Editing a nanobody against ClpS

The target is ClpS from Opitutaceae, an adaptor protein that delivers substrates to the bacterial Clp protease.

Target sequence: MADDTQHPFHSSPPQESPGPETQVHLTPDGHWRVVVINDPVNLMSYLVLVLRKVLGIDEDTARKYMMAVHEDGRAAVWSGLREKAEHYAFSLQQWHLNAIIEPDDTSAP

Starting nanobody: QVQLVESGGGLVQAGGSLRLSCAASGFTSSILLEAWYRQAPGKEREWVAAIQPEDGDTKYADSVKGRFTISRDNAKNTVYLQMNSLKPEDTAVYYCYVRSSGAYWGQGTQVTVSA

Co-folded model of the target and the binder:
């Protein structure tokens, strides 16, 4: 199913006198996660290096994500608001990782 | 000024061996990853092997595991692909690939494996 209706929600700066509908439209809903998908060329050490540089995480955390990418084929490495998830995914892609974002609908928190 | 100079390709009989070399020069940033790719006529380029220069970690495509070995000489800044037990299916242009401040490709070297 490709029916995703949440895409056009940050096309303009916040308005000074928004109505309630405008506030709901501009407020991000739910959480998004940044997912790294395994690419055979990307060695374990390269993944750790890039994850530390882009996400600013410590080595132990980066190694845990790296292991998940290699063992499971993918790992969720960050979650939060969509705009920041998009920024991180773009940055990871510039370091030649296969990175995507997806809605984090499975989490209660 | 970045140069990747490949060598070692040629014609070899099935079961034989070749060693490819890729000498890297002119890089102003650390080399972060080196790899070999190959492309057979009419097919998409595919990854073959990779090495991390900093720690020597290596990884291989399933089709070449146990037959090919990637290595590097840190002093010469040169990466090698030792290819043993060659098969006709290994016939391809082999490309050196380097990541540093960007991604860089060699011009390729032909490997032809005859029956």

The site on ClpS comprises a loop from Pro40 to Leu43, the helical residues Met44, Ser45, Tyr46 and Leu49, and nearby Trp95 and His96. Residues are numbered sequentially along each chain, without an antibody numbering scheme. All structures and outcomes here are predictions, untested by experiment. Each round makes one edit to the reference, the best design so far, beginning with a nanobody that has no reliably modelled pose.

Round 1. Leu33 to Ala, in the binder's CDR1, reduces predicted binding. The edit trims a branched hydrophobic side chain to a methyl group. Neither version docks convincingly, so contacts cannot explain the difference, and the starting design remains the reference.

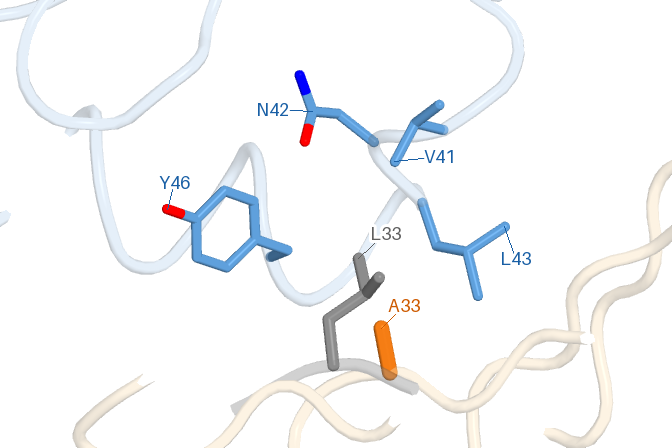
Leu33 to Ala near target Val41, Leu43 and Tyr46, with the old side chain gray, the new one orange and target residues blue. Dashes in these pictures mark polar contacts in a single prediction; the discussion ignores those that don't recur across predictions.

Round 2. Leu32 to His, also in CDR1, is superior by the score and becomes the reference. The nanobody now has a credible pose, in which the more polar, aromatic histidine only grazes target Tyr46. So light a contact does not by itself explain the gain.

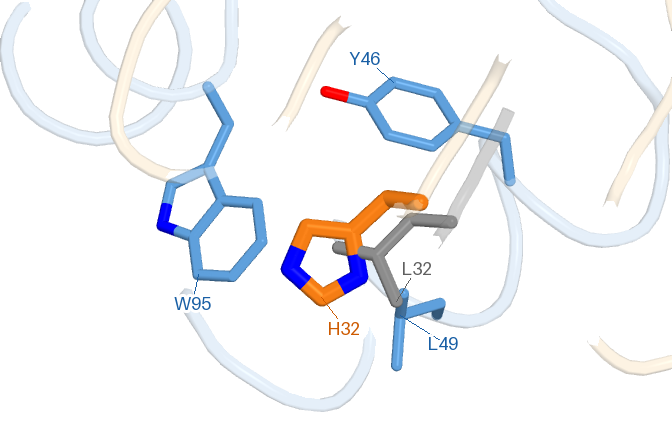
Leu32 to His, with target Tyr46, Leu49 and Trp95.

Round 3. Arg99 to Trp, in CDR3, underperforms heavily in silico. In the reference, the arginine hydrogen-bonds to target Asn42 and rests against Asn42, Tyr46 and His96. Tryptophan offers a broad ring but lacks the flexible reach and charged tip, and the variant has no dependable pose.

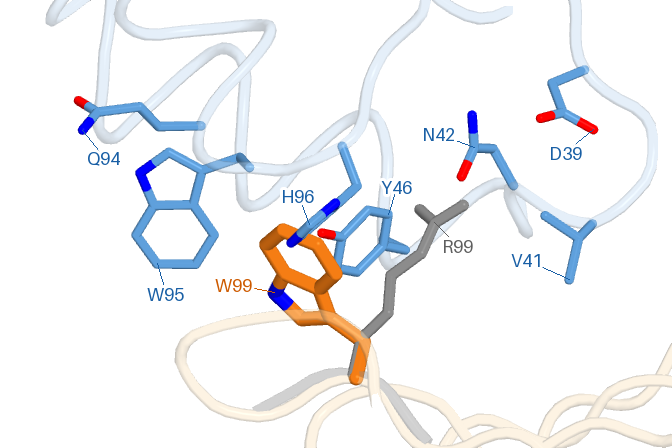
Arg99 to Trp, overlaid on the reference pose, with target Asn42, Tyr46 and His96.

Round 4. Leu33 to Met is computed to be strongly unfavorable. The binder's leucine sits against a hydrophobic patch formed by target Val41, Leu43 and Tyr46. Methionine is also nonpolar and similar in size, but unbranched, and the model can no longer place the nanobody reliably. Shape may therefore matter here.

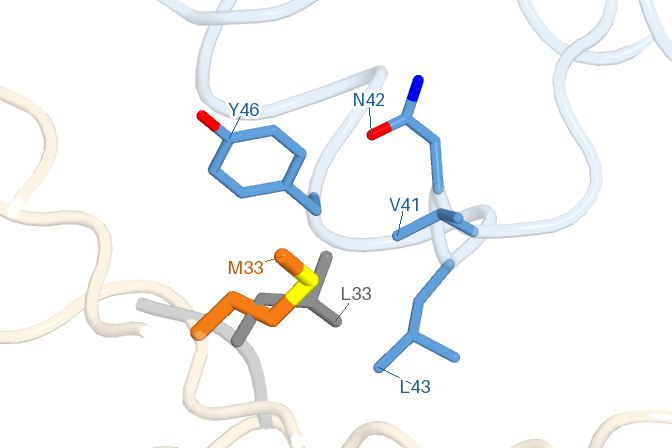
Leu33 to Met beside target Val41, Leu43 and Tyr46.

Round 5. Leu33 to Trp greatly reduces predicted binding. No clear docking remains, so the bulky indole is probably a poor fit where leucine meets target Val41, Leu43 and Tyr46. The reference keeps its leucine.

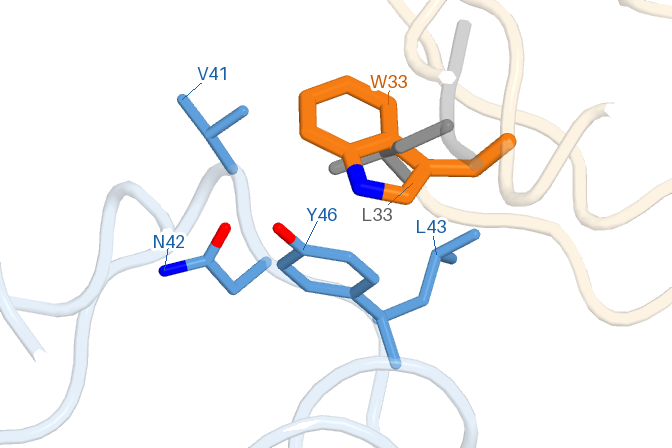
Leu33 to Trp beside target Val41, Leu43 and Tyr46.

Round 6. Asp57 to Glu, in CDR2, improves predicted binding and is carried forward. Aspartate only brushes target Leu43, Met44 and Ser45. Glutamate, one methylene longer, lies against Leu43 and Met44 and hydrogen-bonds to the backbone of Met44 and Ser45, as well as to the Ser45 side chain. Backbone NH groups at the start of a helix often lack partners, which may explain why a carboxylate suits this spot. The gain comes despite the loss of a backbone hydrogen bond from binder Ala103 to target His96.

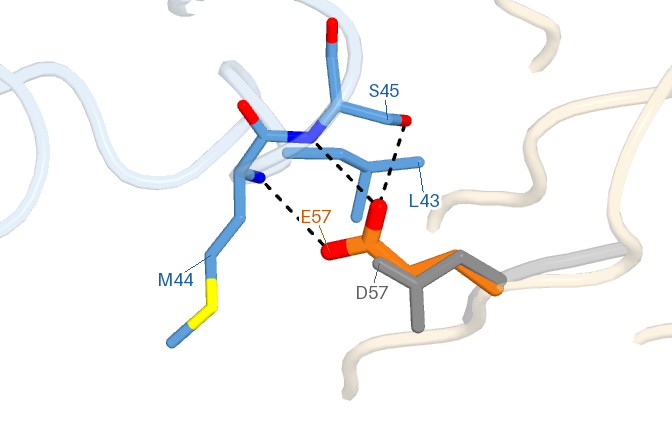
Asp57 to Glu, with target Leu43, Met44 and Ser45.

Round 7. His32 to Tyr leaves predicted binding essentially unchanged. In the current reference, histidine nestles against target Tyr46 and Leu49, whereas tyrosine just skims Tyr46. Elsewhere, binder Ser100 and Ala103 gain backbone hydrogen bonds to target Tyr46 and His96 respectively, while binder Leu33 loses its packing with target Leu43. These shifts may cancel out, and His32 stays.

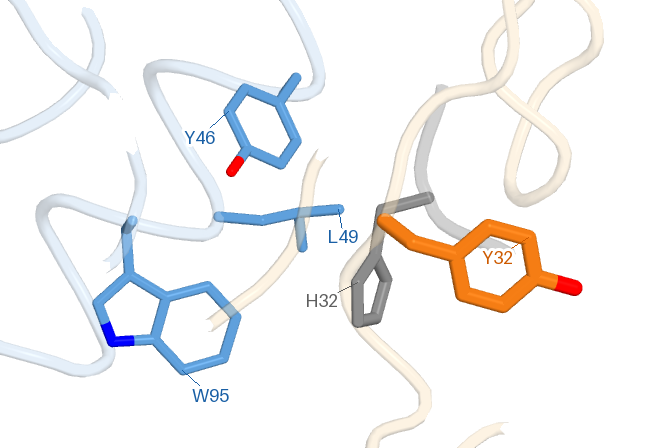
His32 to Tyr, with target Tyr46, Leu49 and Trp95.

Round 8. Arg99 to Leu is far inferior by the score. Leucine cannot form arginine's hydrogen bond to target Asn42, and it has less length to lay along Tyr46 and His96. The modelled pose becomes unreliable.

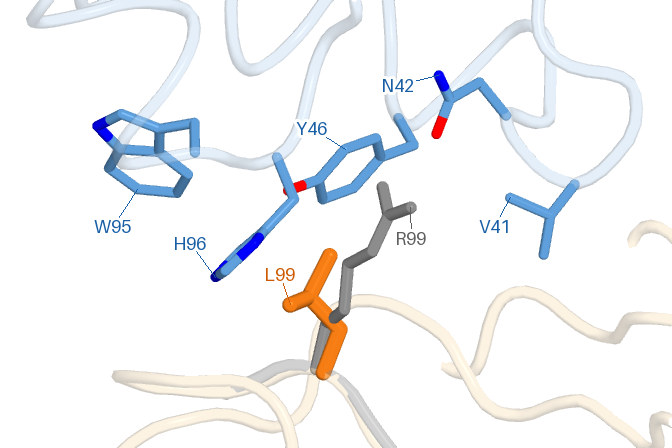
Arg99 to Leu, overlaid on the reference pose, with target Asn42, Tyr46 and His96.

Round 9. Arg99 to Ile sharply reduces predicted binding, leaving no trustworthy pose. Isoleucine branches close to the backbone and has no polar group for target Asn42. A compact hydrophobic side chain appears unable to take over arginine's role.

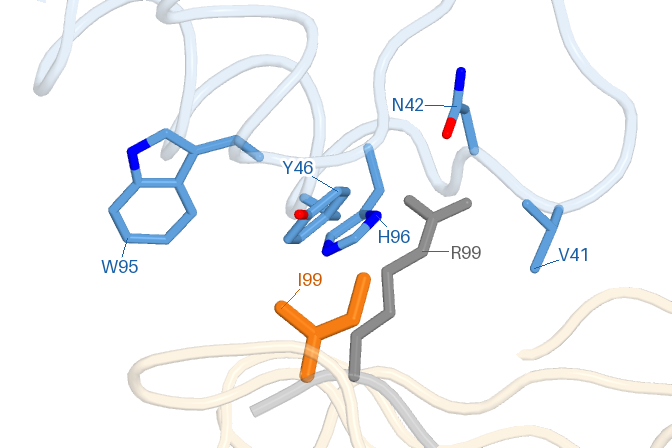
Arg99 to Ile near target Asn42, Tyr46 and His96.

Round 10. Arg99 to Phe is computed to be highly unfavorable. A phenyl ring could in principle stack with target Tyr46 or His96, but it cannot replace the hydrogen bond to Asn42, and the model finds no convincing arrangement.

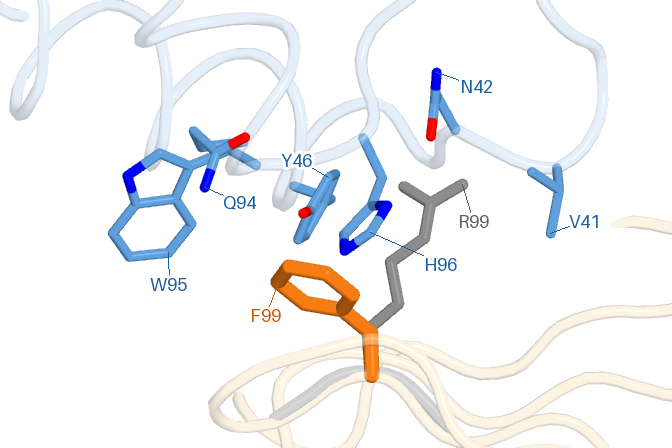
Arg99 to Phe, overlaid on the reference pose, with target Asn42, Tyr46 and His96.

Round 11. Gln52 to Val, in CDR2, outperforms the reference in silico and replaces it. Both side chains lie against target Leu43, so the contacts alone do not account for the gain. Plausibly, a small nonpolar valine suits that leucine better than a flexible, polar glutamine does. In the new reference, binder Arg99 hydrogen-bonds to target Tyr46 as well as Asn42.

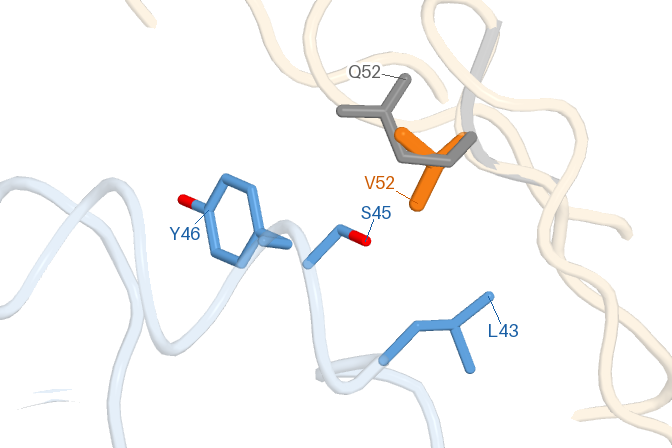
Gln52 to Val, with the old binder overlaid on the new pose, beside target Leu43, Ser45 and Tyr46.

Round 12. With Arg99 to Lys, predicted binding is drastically reduced. Lysine keeps the positive charge and much of the length, yet no reliable pose survives. Charge alone seems insufficient: arginine's flat guanidinium group has several hydrogen-bond donors, which may be what lets it engage both target Asn42 and Tyr46.

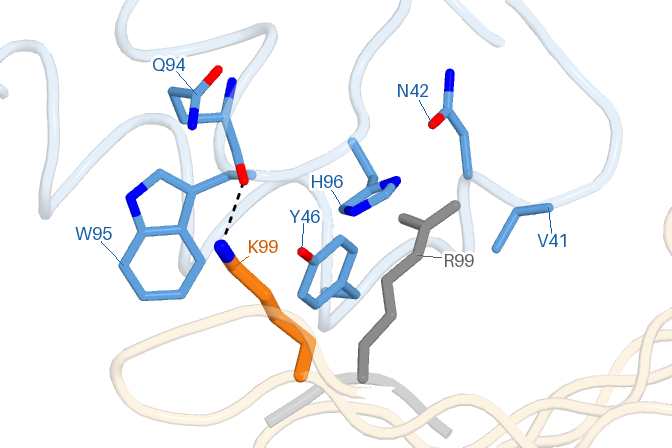
Arg99 to Lys near target Asn42, Tyr46 and His96.

Round 13. His32 to Tyr, now alongside Val52, is about level with the reference by the score. This time tyrosine keeps histidine's packing with target Tyr46 and Leu49 and also reaches Trp95. The wider contact brings no clear computed benefit, so histidine is retained.

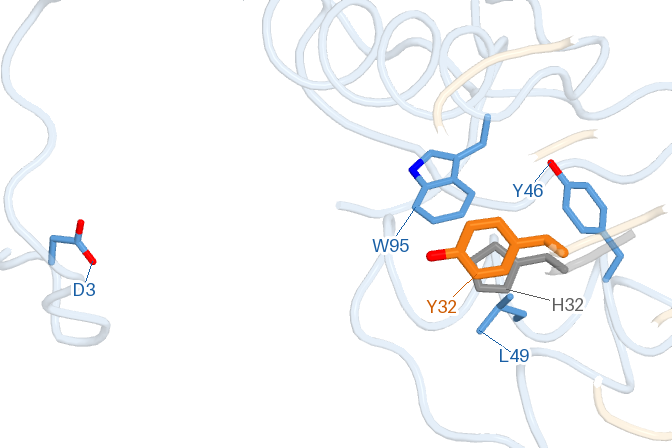
His32 to Tyr in the Val52 design, with target Tyr46, Leu49 and Trp95.

Round 14. Arg99 to His underperforms by a wide margin in silico. Histidine is flat and can hydrogen-bond, but it is shorter and mostly uncharged. It probably cannot bridge target Asn42 and Tyr46 as arginine does, and the docking becomes uncertain.

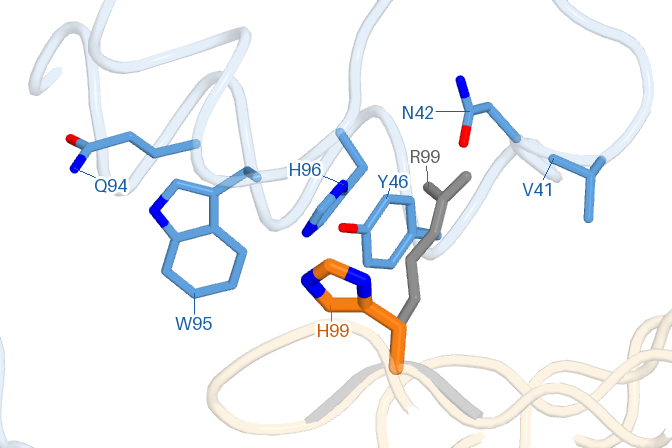
Arg99 to His, overlaid on the reference pose, with target Asn42, Tyr46 and His96.

Round 15. Arg99 to Asn is much inferior by the score, with no credible pose. Its amide is polar but sits close to the backbone, likely too close to reproduce the hydrogen bonds to target Asn42 and Tyr46 or the packing against His96.

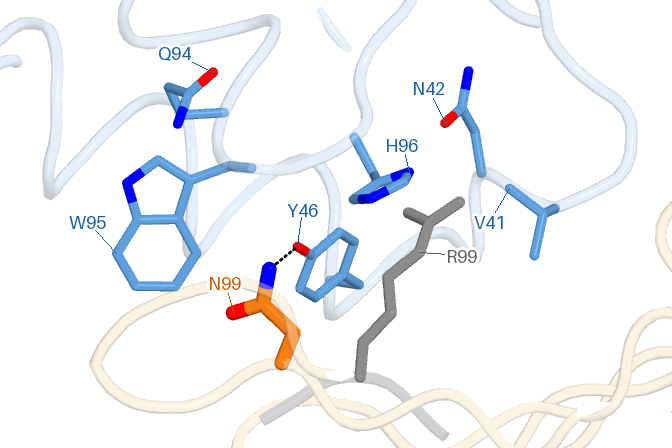
Arg99 to Asn near target Asn42, Tyr46 and His96.

Round 16. Leu33 to Ser is computed to be very unfavorable. A small hydroxyl-bearing side chain replaces the leucine that covers target Val41, Leu43 and Tyr46, and the complex is no longer modelled with confidence. Together with alanine, methionine and tryptophan, this suggests the patch prefers leucine's combination of size, shape and hydrophobicity.

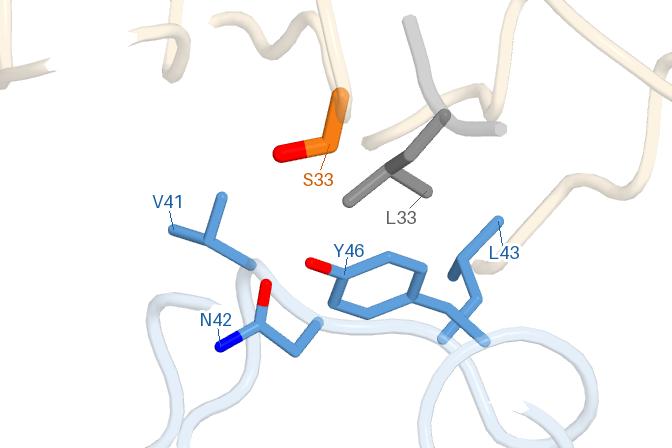
Leu33 to Ser beside target Val41, Leu43 and Tyr46.

Round 17. Glu57 to Asp reduces predicted binding severely. The shorter side chain presumably cannot maintain glutamate's hydrogen bonds to target Met44 and Ser45, and no dependable pose remains. An earlier reference with Asp57 and Gln52 does dock, so the penalty seems to depend on context in a way the contacts do not explain. Glu57 stays.

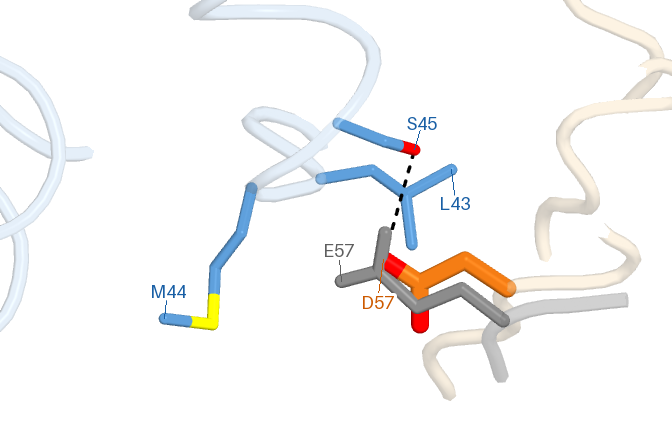
Glu57 to Asp, with target Leu43, Met44 and Ser45.

The best design comes from round 11 and carries three edits: Leu32 to His, Gln52 to Val and Asp57 to Glu. It is far superior to the start by the score, and its interface is confidently predicted.

Final nanobody: QVQLVESGGGLVQAGGSLRLSCAASGFTSSIHLEAWYRQAPGKEREWVAAIVPEDGETKYADSVKGRFTISRDNAKNTVYLQMNSLKPEDTAVYYCYVRSSGAYWGQGTQVTVSA

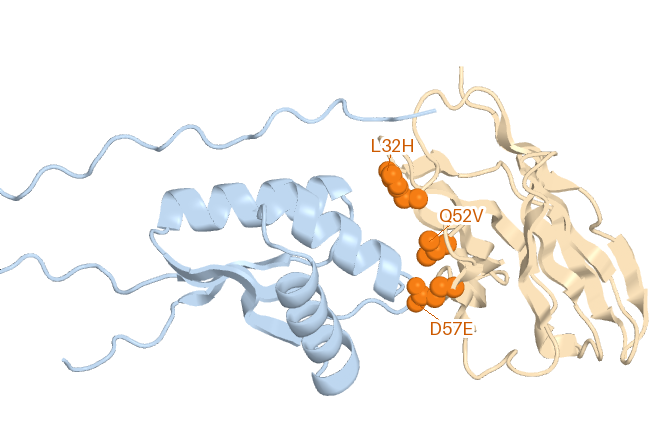
The final complex, with ClpS pale blue, the nanobody pale orange and the side chains that differ from the start as orange spheres.

Against this target, the predictions favor a hydrophobic center with precisely placed polar groups around it. Binder Leu33 covers target Val41, Leu43 and Tyr46, while binder Ala50, Val52 and Lys59 surround Leu43. At position 52, nonpolar valine is preferred to glutamine. The framework contributes too, with Tyr37 against target Val41 and Trp47 against Pro40 and Val41, though neither is varied here.

On one side, the models favor glutamate at binder position 57, long enough to hydrogen-bond to target Met44 and Ser45, with binder Asp55 also bonding to Ser45. On the other, they favor arginine at 99, bonding to target Asn42 and Tyr46 and joining binder Ala103 against His96. Position 32, beside target Tyr46 and Leu49, is more tolerant, with histidine and tyrosine serving about equally.

The changes to avoid, by these predictions, are shortening Glu57, making Leu33 smaller, bulkier or unbranched, and replacing Arg99, where even lysine falls far short.